Tuning a minibinder against a pectinesterase inhibitor domain

The starting design is a helical minibinder of 73 residues, modelled with its first two helices lying against a pectinesterase inhibitor domain-containing protein from a Betaproteobacteria bacterium. Every structure and every effect on binding described here comes from computation, not measurement.

Target: MRSFLSLLCFLCAGVAQAQYSNAADAARAHWDDCVAAAKLASDAKLCAEKLFRETSNDVPDRNPQKLPLLKMAQDLYALMSRVGNKSISNNDQIKLEIMSIEMAYASASRQAKRVVQVETVTTTPIVVVPEVKISR

Starting design: QVELGKQIIVLGKVVVRHGTPNRRRRAREIARSILEQLEQEEEKSEEALEVMQGLEELLEELEEAIEEDEANQ

The two are predicted to dock like this:
Amino acid sequence: MRSFLSLLCFLCAGVAQAQYSNAADAARAHWDDCVAAAKLASDAKLCAEKLFRETSNDVPDRNPQKLPLLKMAQDLYALMSRVGNKSISNNDQIKLEIMSIEMAYASASRQAKRVVQVETVTTTPIVVVPEVKISR
Amino acid sequence: QVELGKQIIVLGKVVVRHGTPNRRRRAREIARSILEQLEQEEEKSEEALEVMQGLEELLEELEEAIEEDEANQ
């Protein structure tokens, strides 16, 4: 596990405490905290499972970040499973794939928020639209 | 290592323009590691040499962005 501990130290940098205005941002931040504490690939796999469960259970369906965050959790779970069963062992490849998955979430989250904001602005003066139609 | 180099070049270009300071440092770490491994190879294909040049260019861009990040802290 010597290589994996070096990989996990790579992930520890820059975690900031933030006020979370929604459950998706909280679940996303919990991934950073969980993986920073992980010592083994099996720990990181549990972190991805936790991210999926928190997102499924705690993030409302109307939140445009929910589907992107579920996909991030699924992709991380699959990656950590491959690390654990040794079908991927190159540390640079693992680091690159983790960062790629995290960036894909950030991009998809921004795009999904843009779509919801456009629909809200064009449909009503009411600030909160209880039946916002999110693209599926 | 050549395929990983191609992948970090693509991802790193996005990180230079749109990344956070943390992601830029992480991309730099990956790019440095891959370049070092390619430099250690005894025989280098034309494709490997192209990737090494791309990694050097990426690292220069990342270093500039990281220096700007650090100036703003």

The binder's first helix lays L4, Q7, I8, L11, V14 and V15 along a largely nonpolar stretch of the target made of Q93, L96, M99, S100 and M103. On its second helix, R26 and E29 form salt bridges with the target's E102 and K95, while S33 and Q37 hydrogen-bond to the target's D92. Each mutant is compared with the baseline, the best design so far, which at first is this one.

Q1N shortens the binder's first residue, which only grazes the target's N90. The change is predicted to be harmless, but brings no gain and is not kept. Asparagine brushes N90 just as lightly, so little seems to depend on this contact.

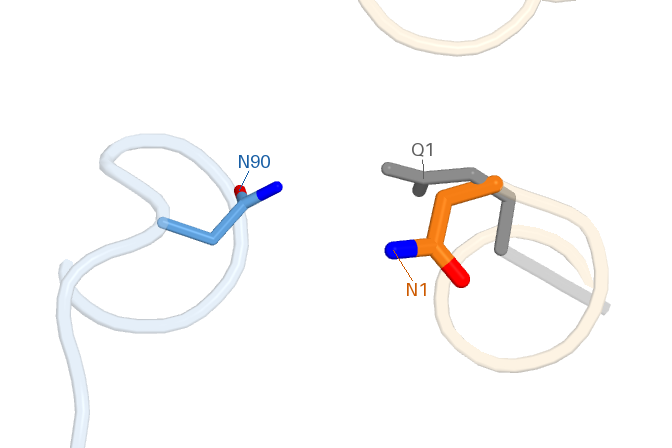
Q1N beside the target's N90, with the old side chain in gray, the new one in orange and target residues in blue. Dashes in these pictures mark polar contacts in a single prediction; a bond that most other predictions lack is treated as absent in the text.

N22S alters a second-helix residue that hydrogen-bonds to the backbone of the target's A13. Predicted binding is about the same, and the baseline stands. Serine makes no lasting contact with the target, which suggests that the hydrogen bond contributes little.

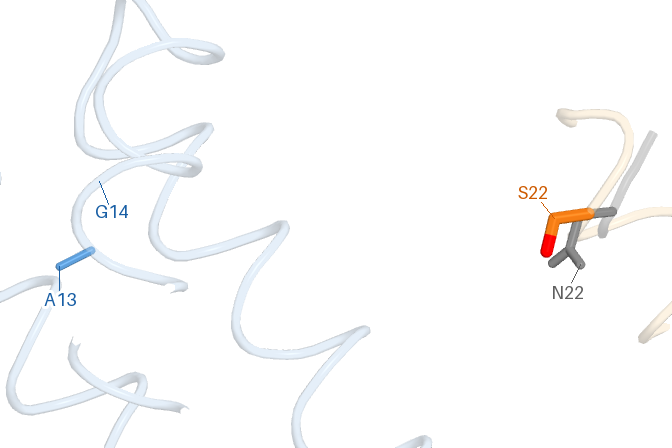
N22S with the target's A13 and G14.

L11D puts an acid in the middle of the first helix, where leucine rests against the target's M99, S100 and M103. This mutant is predicted to bind far more weakly. Aspartate keeps only M103, and the binder's R23 loses its own contact with that methionine. Burying a charge among methionines is probably costly, since it gives up water without finding a partner.

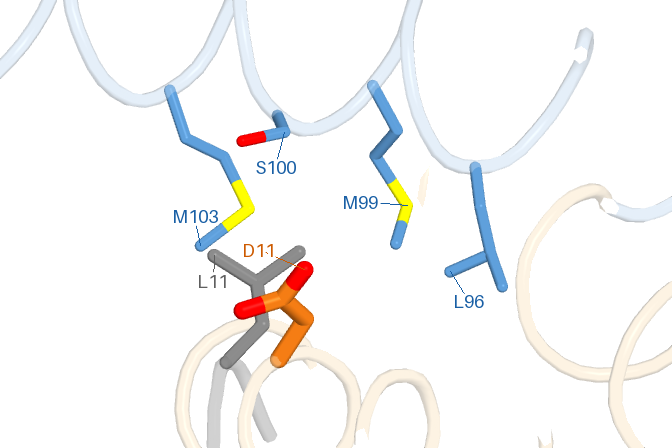
L11D with the target's L96, M99, S100 and M103.

V14R, about a turn further along, replaces a valine that touches the target's M103. The change is predicted to be helpful, and the mutant becomes the baseline. Arginine hydrogen-bonds to the target's S107, although the binder's I30 loses touch with L96. At the edge of the nonpolar patch, a long side chain can plausibly reach a polar partner while keeping its charge near water.

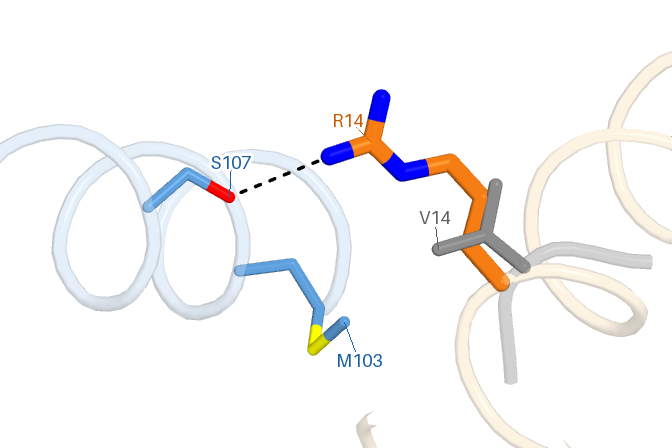
V14R with the target's M103 and S107.

I34N makes a second-helix residue polar where isoleucine leans against the target's D92. Weaker binding is predicted, so isoleucine stays. Asparagine hardly reaches D92; the binder's I30 picks up that contact, while its Q7 comes away from L96. The isoleucine's nonpolar bulk may help seat this end of the helix, even beside a charged residue.

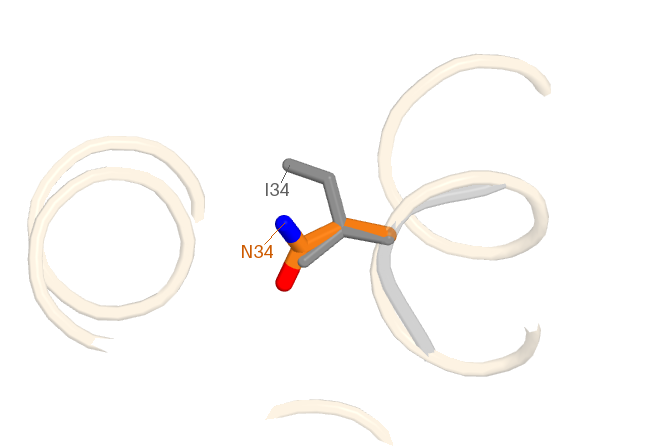
I34N, with the baseline binder overlaid on the mutant's pose and no target residue near enough to be drawn.

S33W swaps a small serine, hydrogen-bonded to the target's D92, for the largest side chain. The mutant is predicted to bind much more weakly. The binder adopts a different pose, with tryptophan against the target's M103. The ring probably cannot fit where the hydroxyl sat, though the lost hydrogen bond may matter too.

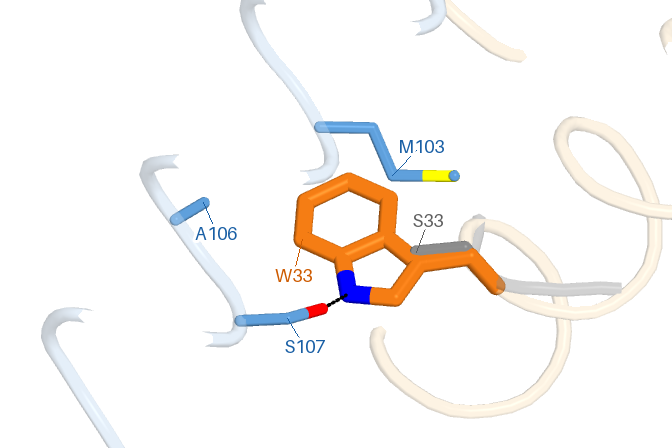
S33W near the target's M103, A106 and S107, with the baseline binder overlaid on the mutant's pose.

R26Y replaces an arginine that lies along the target's M99 and forms a salt bridge with E102. This change is predicted to be very harmful. Tyrosine touches K95 and M99 but has no positive charge to offer E102, and the extra packing apparently cannot make up for that.

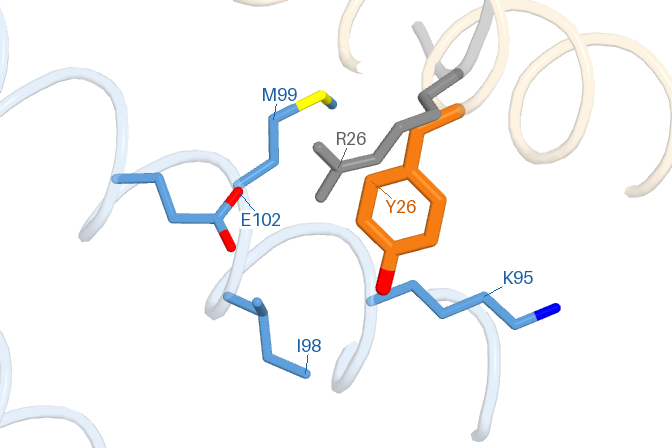
R26Y with the target's K95, I98, M99 and E102.

Q1M returns to the binder's first residue and its glancing contact with the target's N90. The prediction is essentially unchanged, and glutamine stays. Methionine also just skims N90, while the binder's R14 gains a contact with M103. Neither a polar nor a nonpolar replacement seems to matter at this loose end.

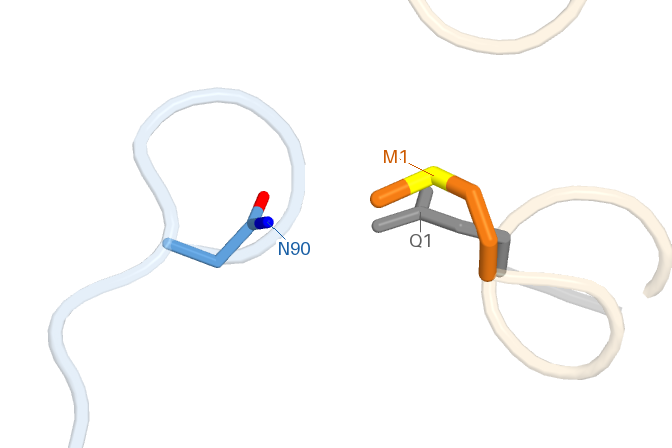
Q1M beside the target's N90.

A27L enlarges a second-helix alanine that sits against the target's M99. Far weaker binding is predicted, and the mutant cannot be placed on the target with confidence. There are thus no reliable new contacts to read, but a likely explanation is that the space has room for little more than a methyl group.

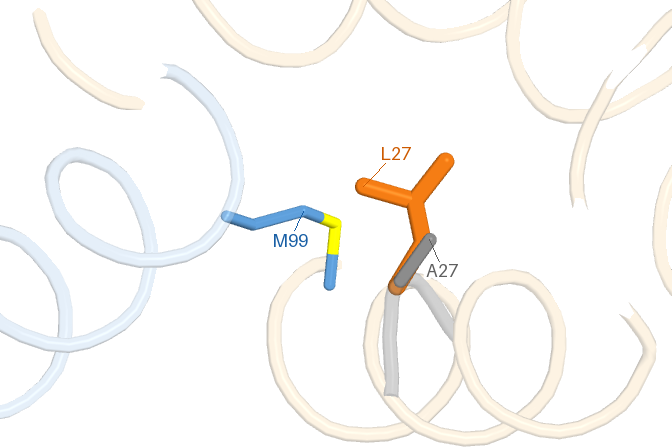
A27L laid onto the baseline's pose, with the target's M99.

L11F offers an aromatic ring in place of the leucine that meets the target's M99, S100 and M103. It is predicted to bind much more weakly. The pose shifts, leaving phenylalanine against D92, K95, L96 and M99. Being nonpolar is apparently not enough here, and the rigid ring may be too bulky for the original arrangement.

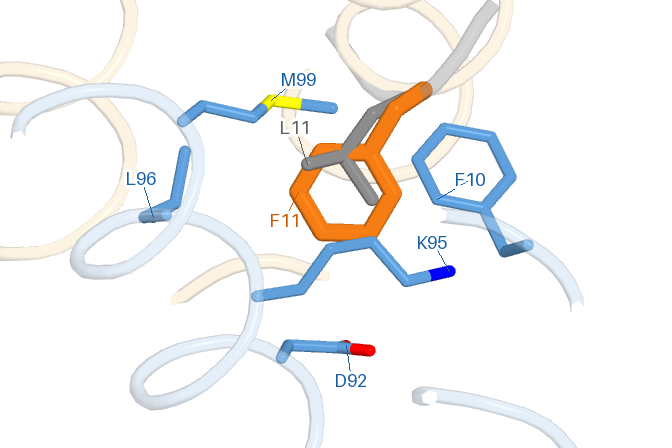
L11F near the target's F10, D92, K95, L96 and M99, with the baseline binder overlaid on the mutant's pose.

R23L changes a second-helix arginine that touches the target's M103 and lies close to the target's R28. The mutant is predicted to bind more tightly and takes over as the baseline, carrying V14R with it. Leucine settles against M99 and E102. The binder's R14, V15 and H18 gain contacts with M103, M99 and R110 respectively, while I8 leaves L96 and R26 leaves M99. The gain may come both from removing repulsion between positive charges and from placing a nonpolar side chain beside methionine.

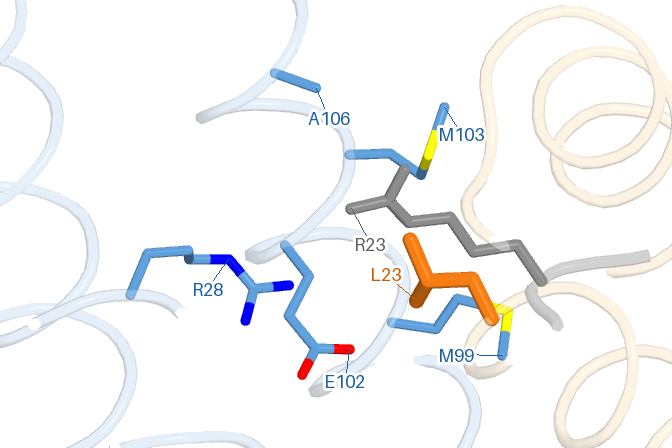
R23L with the target's R28, M99, E102, M103 and A106.

Q7T shortens a first-helix residue that rests on the target's L96. The change is predicted to be harmless, without improving on the baseline. Threonine still touches L96, and the binder's L4, I8 and I30 join it as L11 withdraws. Neighbouring side chains seem able to share the job of covering this leucine.

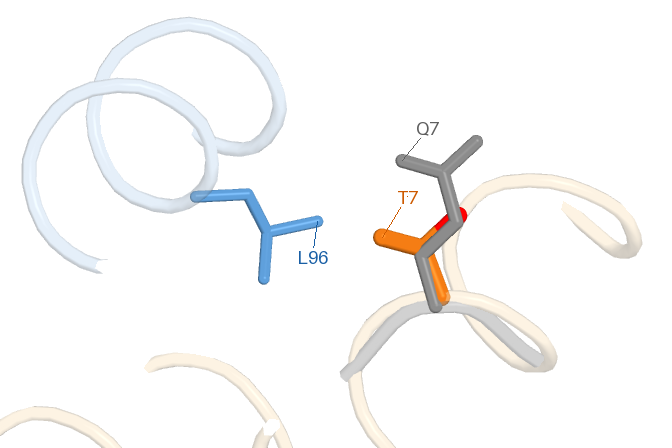
Q7T with the target's L96.

L11V trims the leucine that now spans the target's L96, M99, S100 and M103. This mutant is predicted to bind about as tightly as the baseline, which keeps leucine. Valine holds L96 and M99, and the binder's I8 regains L96. A smaller aliphatic side chain presumably works because it adds neither charge nor bulk.

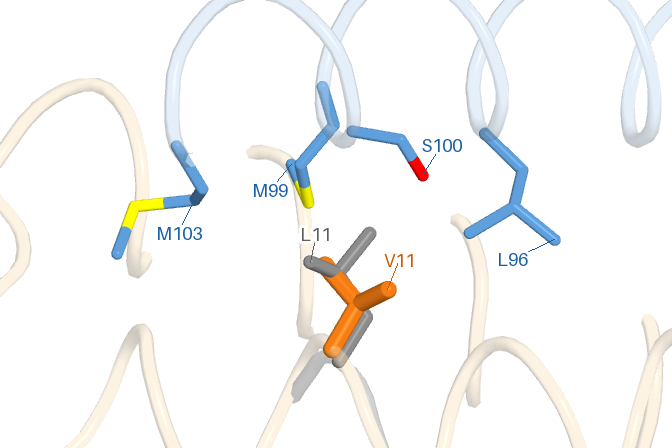
L11V with the target's L96, M99, S100 and M103.

L11Y places a ring with a hydroxyl at the same position, where leucine contacts the target's L96, M99, S100 and M103. The predicted effect is severely harmful. Tyrosine touches only L96 and S100, and the binder's L23 loses both M99 and E102. As with phenylalanine, the ring probably disrupts a close fit.

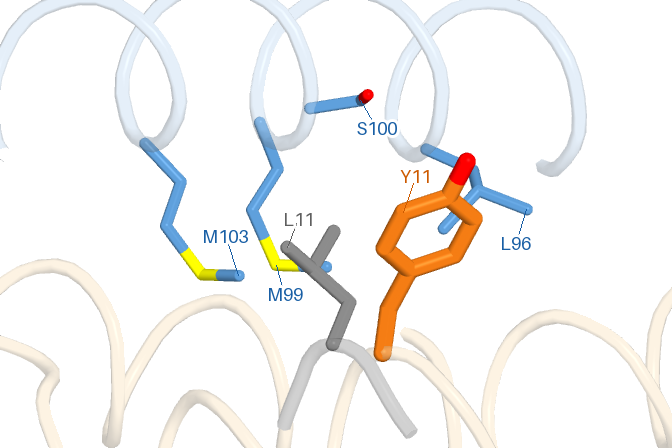
L11Y with the target's L96, M99, S100 and M103.

A27Y substitutes tyrosine for the alanine facing the target's M99. The mutant is predicted to bind far more weakly, and no dependable pose emerges. Together with A27L, this suggests that large side chains crowd this spot whether they are aliphatic or aromatic.

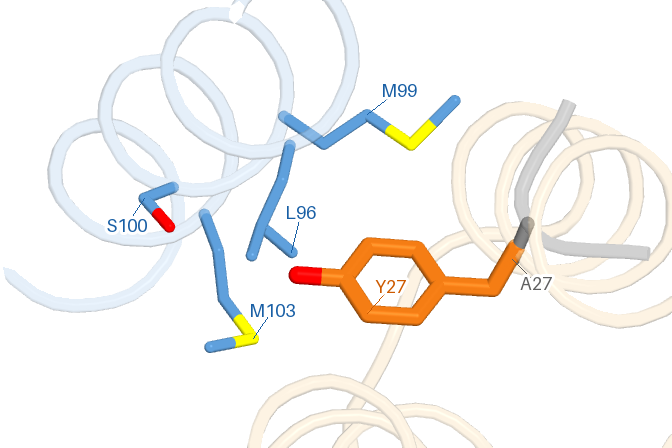
A27Y laid onto the baseline's pose, with the target's L96, M99, S100 and M103.

E60A removes a charge from the binder's third helix, where glutamate has no persistent contact with the target. Predicted binding hardly moves, and the change is not kept. Alanine makes no lasting contact either, as expected away from the interface.

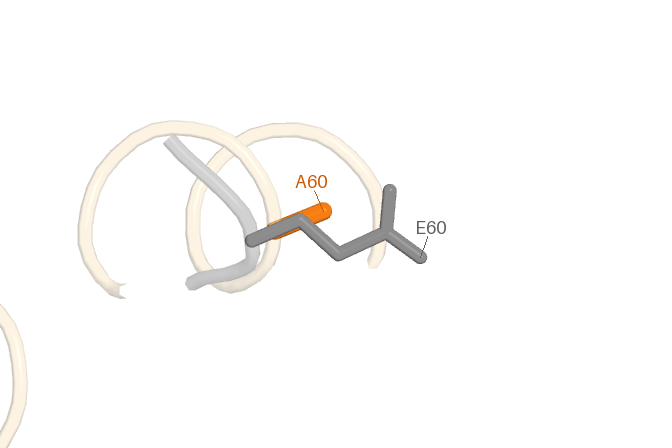
E60A, with no target residue near enough to be drawn.

The best design overall is V14R/R23L. It is predicted to bind far more tightly than the starting design, and its interface is modelled with confidence. In this model the binder's R14 rests against the target's M103, so its earlier hydrogen bond to S107 may not be a lasting feature.

Final design: QVELGKQIIVLGKRVVRHGTPNLRRRAREIARSILEQLEQEEEKSEEALEVMQGLEELLEELEEAIEEDEANQ

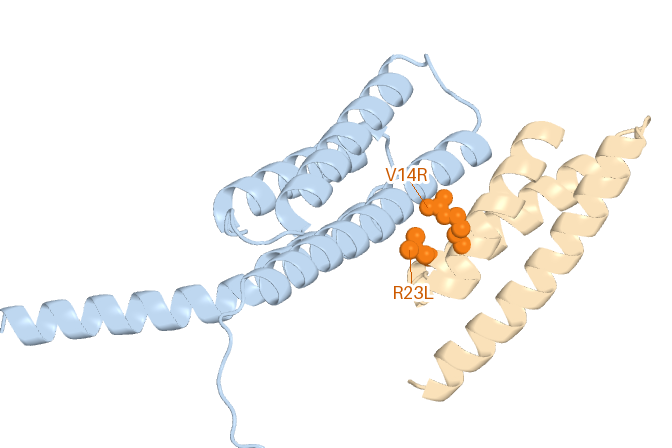
The whole final complex, with the target in pale blue, the binder in pale orange and the changed side chains, R14 and L23, as orange spheres.

For this target, the predictions favor covering L96, M99 and M103 with compact nonpolar side chains. On the binder, that means leucine or valine at position 11, alanine at 27 and leucine at 23, supported by V15 and I30. Around that core, they favor arginine at 14, arginine at 26 to pair with the target's E102, and serine at 33 with isoleucine at 34 beside the target's D92, which Q37 also hydrogen-bonds. Positions 1, 7, 22 and 60 tolerate the changes tried. The predictions argue against an acid or an aromatic ring at 11, added bulk at 27 or 33, a polar replacement at 34, loss of the salt bridge at 26, and a positive charge close to the target's R28.